Q: The target is a phage head-tail adapter protein from Bacillota: MRYTDRVKLHKTLGRGYNPETGKNEVIVDEGVLLPCNASPVTLEKTAAVFGSLNKKVATVRLQRPYKDYADKAVIEGQKYNVLRHIPYKSESVFYLEGVSEWS

The starting binder is a nanobody, numbered sequentially along its chain: QVQLQESGGGLVQPGSSLRLSCAASGFTFDDYYMHWVRQAPGKGPEWVSIIATTNNAKNYATSVKGRFSISRDNPSKTLYLQMNSLRPEDSAVYYCARNRPSNPNGEWNVRDLYRGQGTQVTVSS

A model of the two together, with the target as the first chain:
Amino acid sequence: MRYTDRVKLHKTLGRGYNPETGKNEVIVDEGVLLPCNASPVTLEKTAAVFGSLNKKVATVRLQRPYKDYADKAVIEGQKYNVLRHIPYKSESVFYLEGVSEWS
Amino acid sequence: QVQLQESGGGLVQPGSSLRLSCAASGFTFDDYYMHWVRQAPGKGPEWVSIIATTNNAKNYATSVKGRFSISRDNPSKTLYLQMNSLRPEDSAVYYCARNRPSNPNGEWNVRDLYRGQGTQVTVSS
Repeated sequence: MRYTDRVKLHKTLGRGYNPETGKNEVIVDEGVLLPCNASPVTLEKTAAVFGSLNKKVATVRLQRPYKDYADKAVIEGQKYNVLRHIPYKSESVFYLEGVSEWS
Repeated sequence: QVQLQESGGGLVQPGSSLRLSCAASGFTFDDYYMHWVRQAPGKGPEWVSIIATTNNAKNYATSVKGRFSISRDNPSKTLYLQMNSLRPEDSAVYYCARNRPSNPNGEWNVRDLYRGQGTQVTVSS
């Protein structure tokens, strides 16, 4: 498995009003940039893991277990919500939902 | 009585550094996310930075990222802003601020934050 992709994992700090956009936006911490393997999840796997959901899900695998909390991610400028984090002995797997704005 | 007392502002040249401090009292400082907000004359307030309940989770407005550093010392109930590489456009009154009691770690609007009296920072040649 190759770890040629990069994911930035974030913690939510709250929602703040942005006067430039006129909207409350999710504010996250500065995040941690990590090597990963990122791949899309098929609709069949999405339904099996998350029920009958219409979600665009990506799977992200890290080379090591991620030992901290994260609920948001960015890959190549695309924003994701963390749906699930499964820590294993030698890796972490994140299921990520692609979004235009964090929720 | 909730009080936030900012200090450390002044008149400095471009490229200088300043460290702002904020002494907090009258509330459980350790439980609140804290902010820095600034306001230049004739402009609305501008959010500058946020820090969670510890020093481990922070963020900054794009205009100051890489130059400013927020930190807190919970034992002394003090919030800090280290400002490096100051520019004329950083000139403003700087306010220490906290979230409302109903939402100490959640949603906030820069205009609704509880803030102190402020400290003036002027960057001019």

A: Every structure described here, and every gain or loss in binding, is a computational estimate rather than a measurement.

Q: Does I50L with A52I tend to improve or spoil binding?

A: It tends to spoil predicted binding. In the binder's CDR2, Ile50 rests against target Leu13 and Ala52 just grazes it. The variant has no reliable placement on the target. Both new side chains are hydrophobic, so shape or bulk may be the trouble.

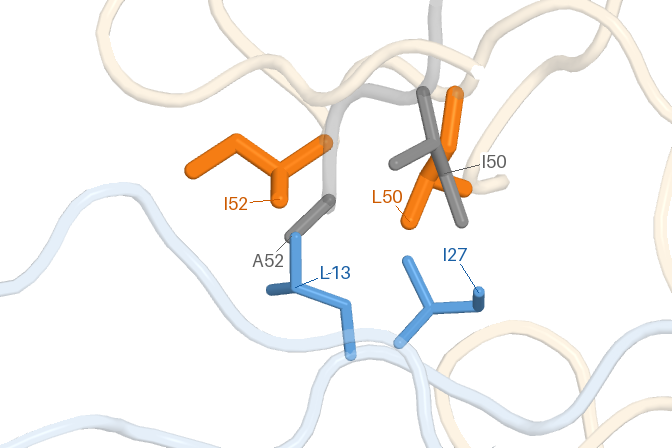
I50L and A52I beside target Leu13 and Ile27, with old side chains gray, new ones orange and target residues blue. Throughout, dashed lines are the polar contacts of just the one model drawn; a bond that most other predictions lack is treated as absent in the text.

Q: Would A52W with W108V make a stronger or a weaker candidate?

A: Weaker, the predictions suggest. The binder's Trp108, in CDR3, lies against target Arg15 and Gly16 and forms backbone hydrogen bonds with Arg15 and Tyr17. The new contacts are uncertain, but valine offers much less surface, while tryptophan at 52 could crowd target Leu13.

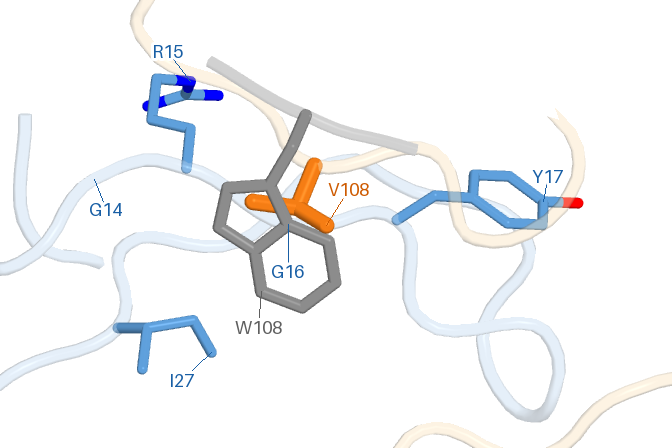
W108V laid onto the earlier design's pose, with target Gly14 through Tyr17 and Ile27.

Q: Give me a call on A52L with N59S: keep, cut, or indifferent?

A: Cut; computed binding worsens, and no clear pose emerges. The binder's Asn59, in CDR2, touches target Val28 and hydrogen-bonds to its backbone. Serine may be too short for that, though this step also enlarges position 52 again.

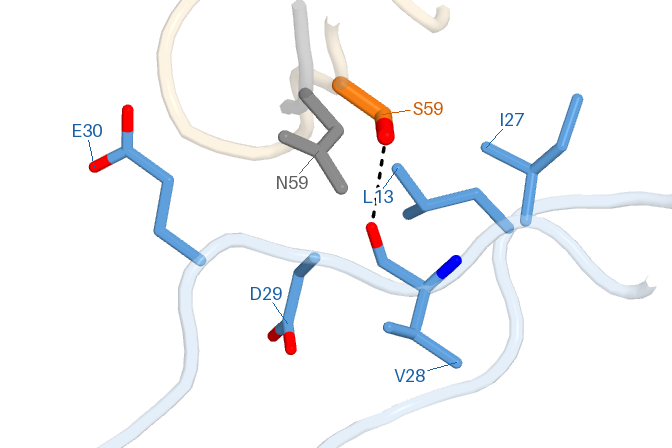
N59S near target Leu13 and Ile27 through Glu30.

Q: Is it correct to say that G106V with N109G outperforms the running best?

A: No, it is predicted to underperform, so the starting design stays. In CDR3, Gly106 brushes target Gly14 and Arg15, and Asn109 leans on target Tyr17. The variant cannot be placed reliably. Removing one glycine and adding another may change how the loop bends.

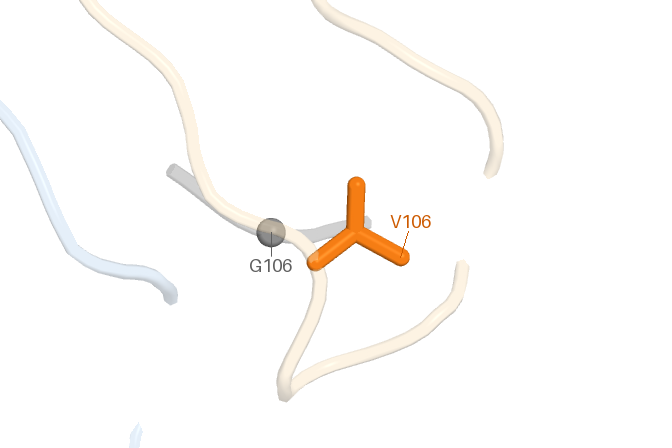
G106V, with no target residue close enough to be drawn.

Q: Tell me whether N59R with P101T affects binding.

A: It seems to: predicted binding improves, making this the running best. Arg59 keeps the hydrogen bond and contact with target Val28 and also lies against Ile27, plausibly using its long hydrocarbon stem. The binder's framework now engages target Glu30, through a backbone hydrogen bond from Tyr60 and a salt bridge from Lys65. Position 101 in CDR3 makes no lasting contact before or after, though an indirect contribution is possible.

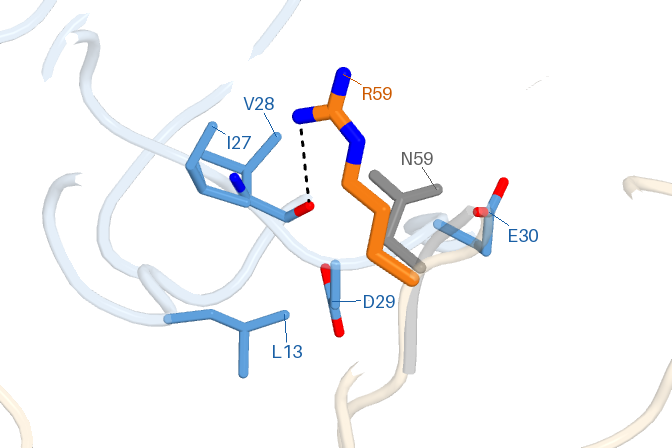
N59R near target Leu13 and Ile27 through Glu30.

Q: On that new background, does R59G with N105D improve or spoil binding?

A: It spoils predicted binding badly, leaving no dependable pose. Glycine removes the side chain that meets target Ile27 and Val28. In CDR3, Asn105 only skims target Gly14, but a negative charge there could also matter.

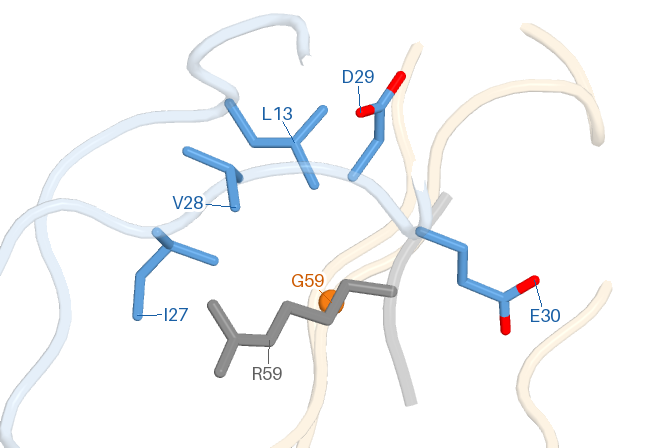
R59G near target Leu13 and Ile27 through Glu30.

Q: Would Y33E with K58H be stronger or weaker?

A: Much weaker, as modelled, with its contacts unresolved. Tyr33 in CDR1 sits against target Leu13, a greasy neighbor likely to suit glutamate poorly. Lys58 in CDR2 bonds to target Glu30 backbone to backbone, which says little about what histidine would change.

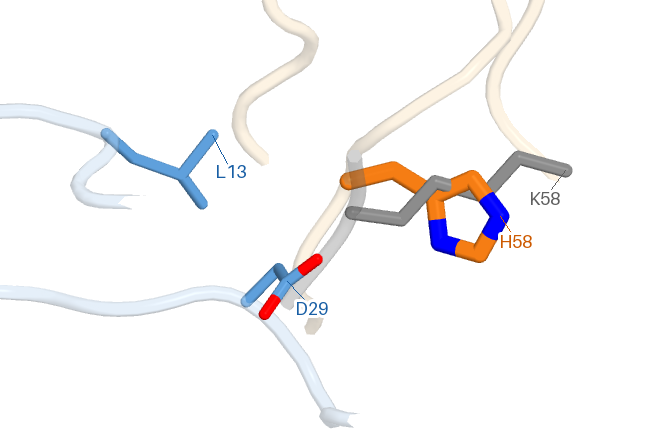
K58H near target Leu13 and Asp29.

Q: Keep, cut, or indifferent on I50A with P104I?

A: Cut; expected binding falls sharply, and the pose becomes uncertain. Alanine probably gives up the hydrophobic contact between binder Ile50 and target Leu13. Pro104 in CDR3 only grazes target Leu13 and Gly14, but its rigid ring may help shape the loop.

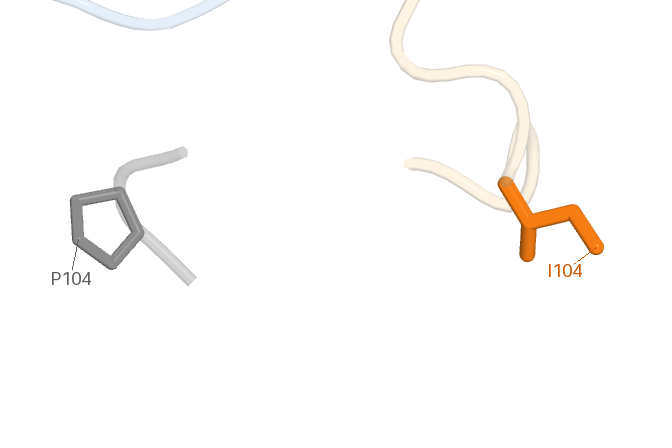
P104I laid onto the earlier design's pose, with no target residue close enough to be drawn.

Q: Does Y33F with K58G outperform the running best?

A: No, it is predicted to fall far short, with no trustworthy placement. Phenylalanine retains the ring that could meet target Leu13, losing only the hydroxyl. Glycine may loosen the stretch of backbone that pairs with target Glu30, but the two effects cannot be separated.

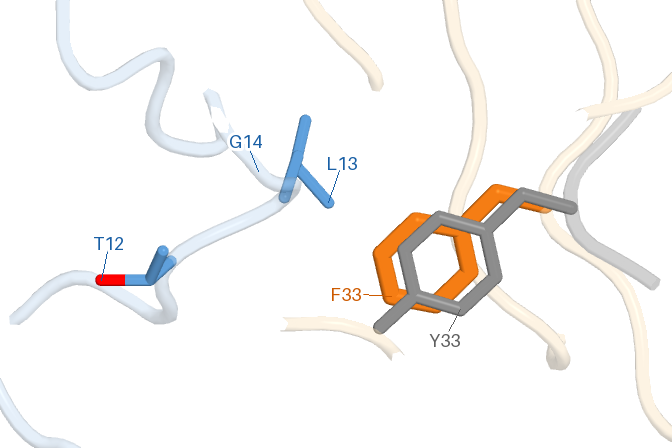
Y33F near target Thr12, Leu13 and Gly14.

Q: Tell me whether Y33L with R111D affects binding.

A: It seems to: computed binding improves greatly, and both mutations join the running best. Leu33 touches target Leu13 as tyrosine does, perhaps with a better fit, and binder Gly106 gains a backbone hydrogen bond with target Arg15. Position 111 in CDR3 has no stable target contact either way, yet reversing its charge might influence the loop, so neither mutation earns sole credit.

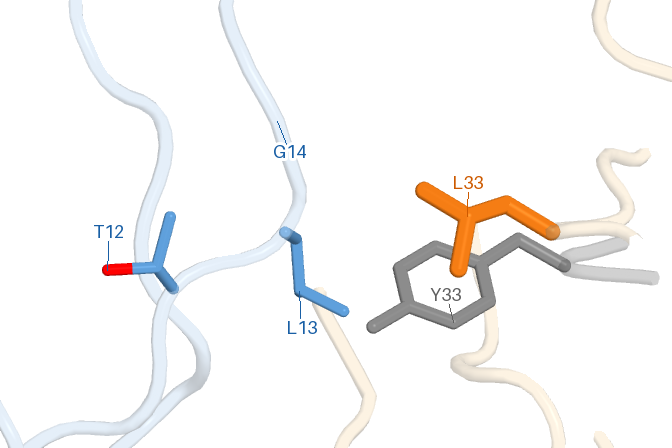
Y33L near target Thr12, Leu13 and Gly14.

Q: Does adding D31K and A52G tend to improve or spoil binding?

A: It tends to improve it in the predictions, and both are carried forward. Position 31 in CDR1 still has no steady partner, and Gly52 grazes target Leu13 much as alanine does. These contacts do not explain the gain.

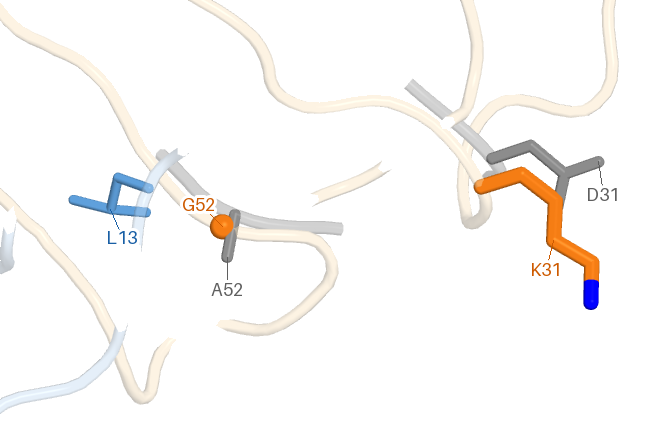
A52G and D31K, with target Leu13.

Q: Would G52A with K58E be a stronger or a weaker candidate?

A: Weaker, by prediction. Glu58 preserves the backbone bond with target Glu30, and Ala52 still brushes target Leu13, but binder Ala57 loses its contact with that leucine. The restored methyl group may nudge CDR2, or glutamate may be unwelcome near the target's acidic Asp29.

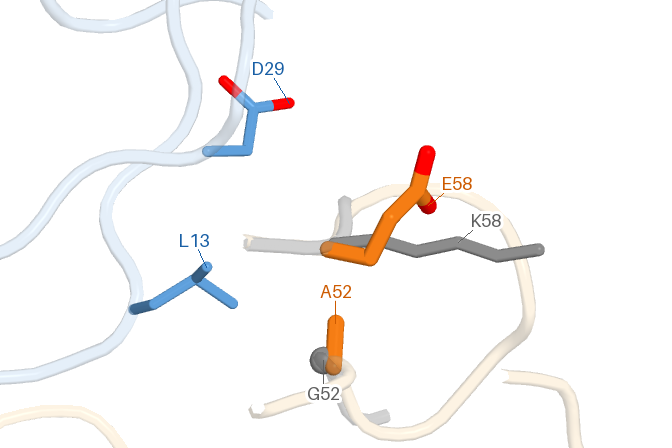
K58E and G52A near target Leu13 and Asp29.

Q: What is the call on N56Y with R59N?

A: Cut; modelled binding is far worse, and no pose is convincing. In the running best, Asn56 of CDR2 makes a backbone hydrogen bond to target Lys11, while Arg59 covers target Ile27 and bonds to the Val28 backbone. Returning to asparagine may sacrifice the Ile27 contact. Since the starting design accommodates Asn59, the bulky tyrosine may well contribute too.

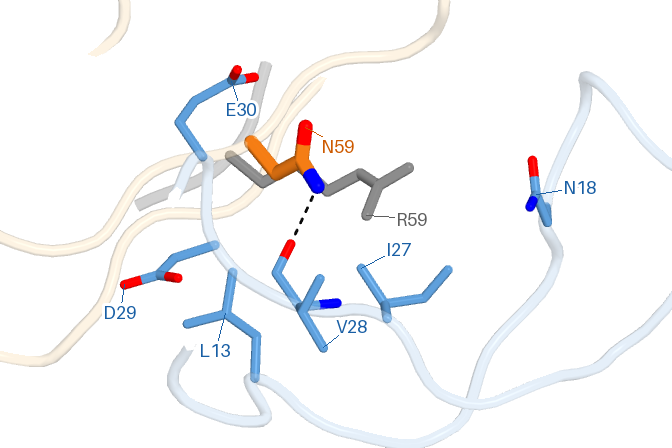
R59N near target Leu13, Asn18 and Ile27 through Glu30.

Q: Is it correct that A57V with R59G outperforms the running best?

A: No, it is expected to underperform by a wide margin. Ala57 in CDR2 nestles among target Lys11, Leu13 and Asp29, where branched valine may not fit. Glycine again strips away the arginine side chain. With the variant's placement unclear, either could be responsible.

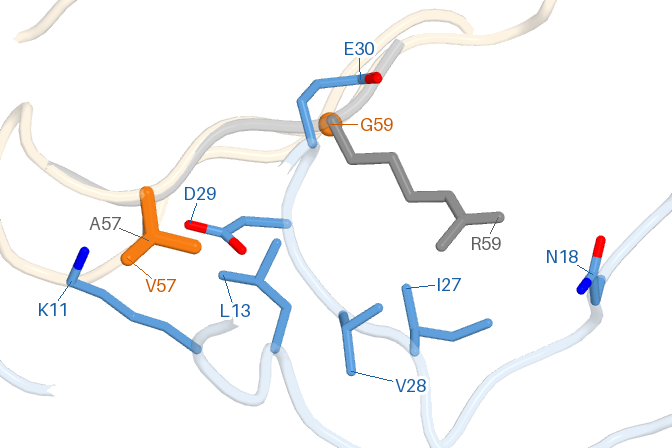
A57V and R59G laid onto the earlier design's pose, with target Lys11, Leu13, Asn18 and Ile27 through Glu30.

Q: Tell me whether A57V with E107D affects binding.

A: It seems to: predicted binding weakens severely, again without a settled pose. Glu107 in CDR3 only skims target Arg15 and Asn24, and aspartate keeps its charge. That makes crowding by Val57 the likelier explanation, although valine is never tried alone.

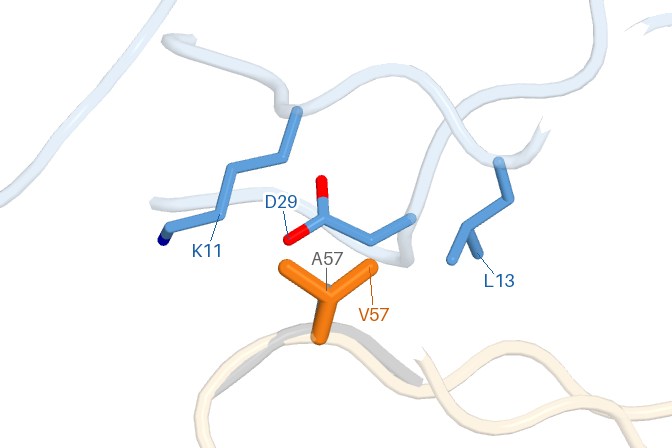
A57V laid onto the earlier design's pose, with target Lys11, Leu13 and Asp29.

Q: Does R59I with W108Y tend to improve or spoil binding?

A: It spoils computed binding heavily, and the new contacts cannot be assigned. In the running best, Trp108 hydrogen-bonds to the target backbone at Leu13 and Arg15 and rests on Gly16 and Ile27. Tyrosine may not reproduce the larger ring's reach or bonding geometry. Isoleucine at 59 is hydrophobic but lacks arginine's length and hydrogen-bonding tip.

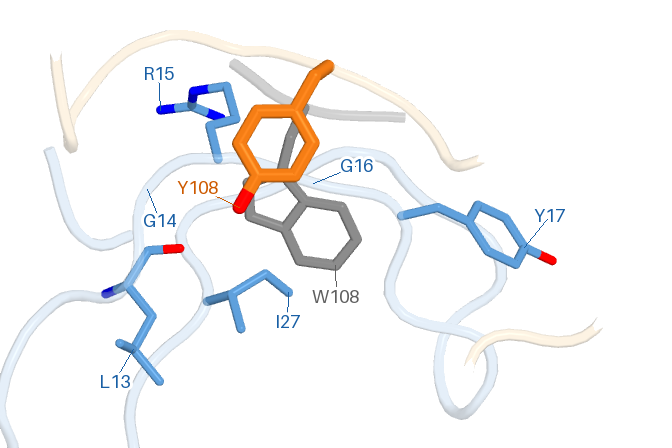
W108Y laid onto the earlier design's pose, with target Leu13 through Tyr17 and Ile27.

Q: Which design is best overall?

A: The one carrying D31K, Y33L, A52G, N59R, P101T and R111D. It has a confidently modelled interface and is predicted to bind far better than the start.

Its sequence is: QVQLQESGGGLVQPGSSLRLSCAASGFTFDKYLMHWVRQAPGKGPEWVSIIGTTNNAKRYATSVKGRFSISRDNPSKTLYLQMNSLRPEDSAVYYCARNRTSNPNGEWNVDDLYRGQGTQVTVSS

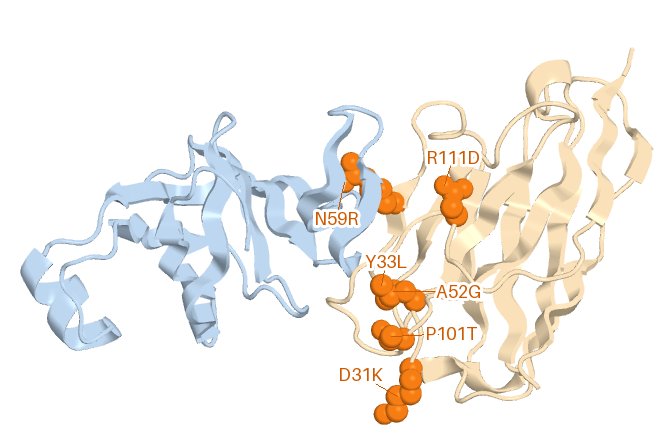
The whole final complex, with the target pale blue, the binder pale orange and side chains that differ from the start as orange spheres.

Q: What does this target want from a binder?

A: The predictions favor a close hydrophobic fit around target Leu13, supplied by binder Leu33, Ile50 and a small Ala57, with glycine nearby at 52. Over target Ile27, they favor the long Arg59 and the broad Trp108, both of which also hydrogen-bond to the target's backbone.

Much of the remaining interface uses the binder's own backbone: Asn56 bonds to target Lys11, Lys58 and Tyr60 to target Glu30, and Pro104 and Gly106 to target Gly14 and Arg15, respectively. The framework adds polar partners, with Thr62 hydrogen-bonding to target Glu20 and Lys65 forming a salt bridge with target Glu30.

The predictions disfavor variants with added bulk at binder positions 52, 56 or 57, glutamate or phenylalanine at 33, or replacements for Ile50, Lys58, Arg59, Pro104, Gly106 or Trp108. Because every step pairs its mutations, these preferences at single positions remain inferences.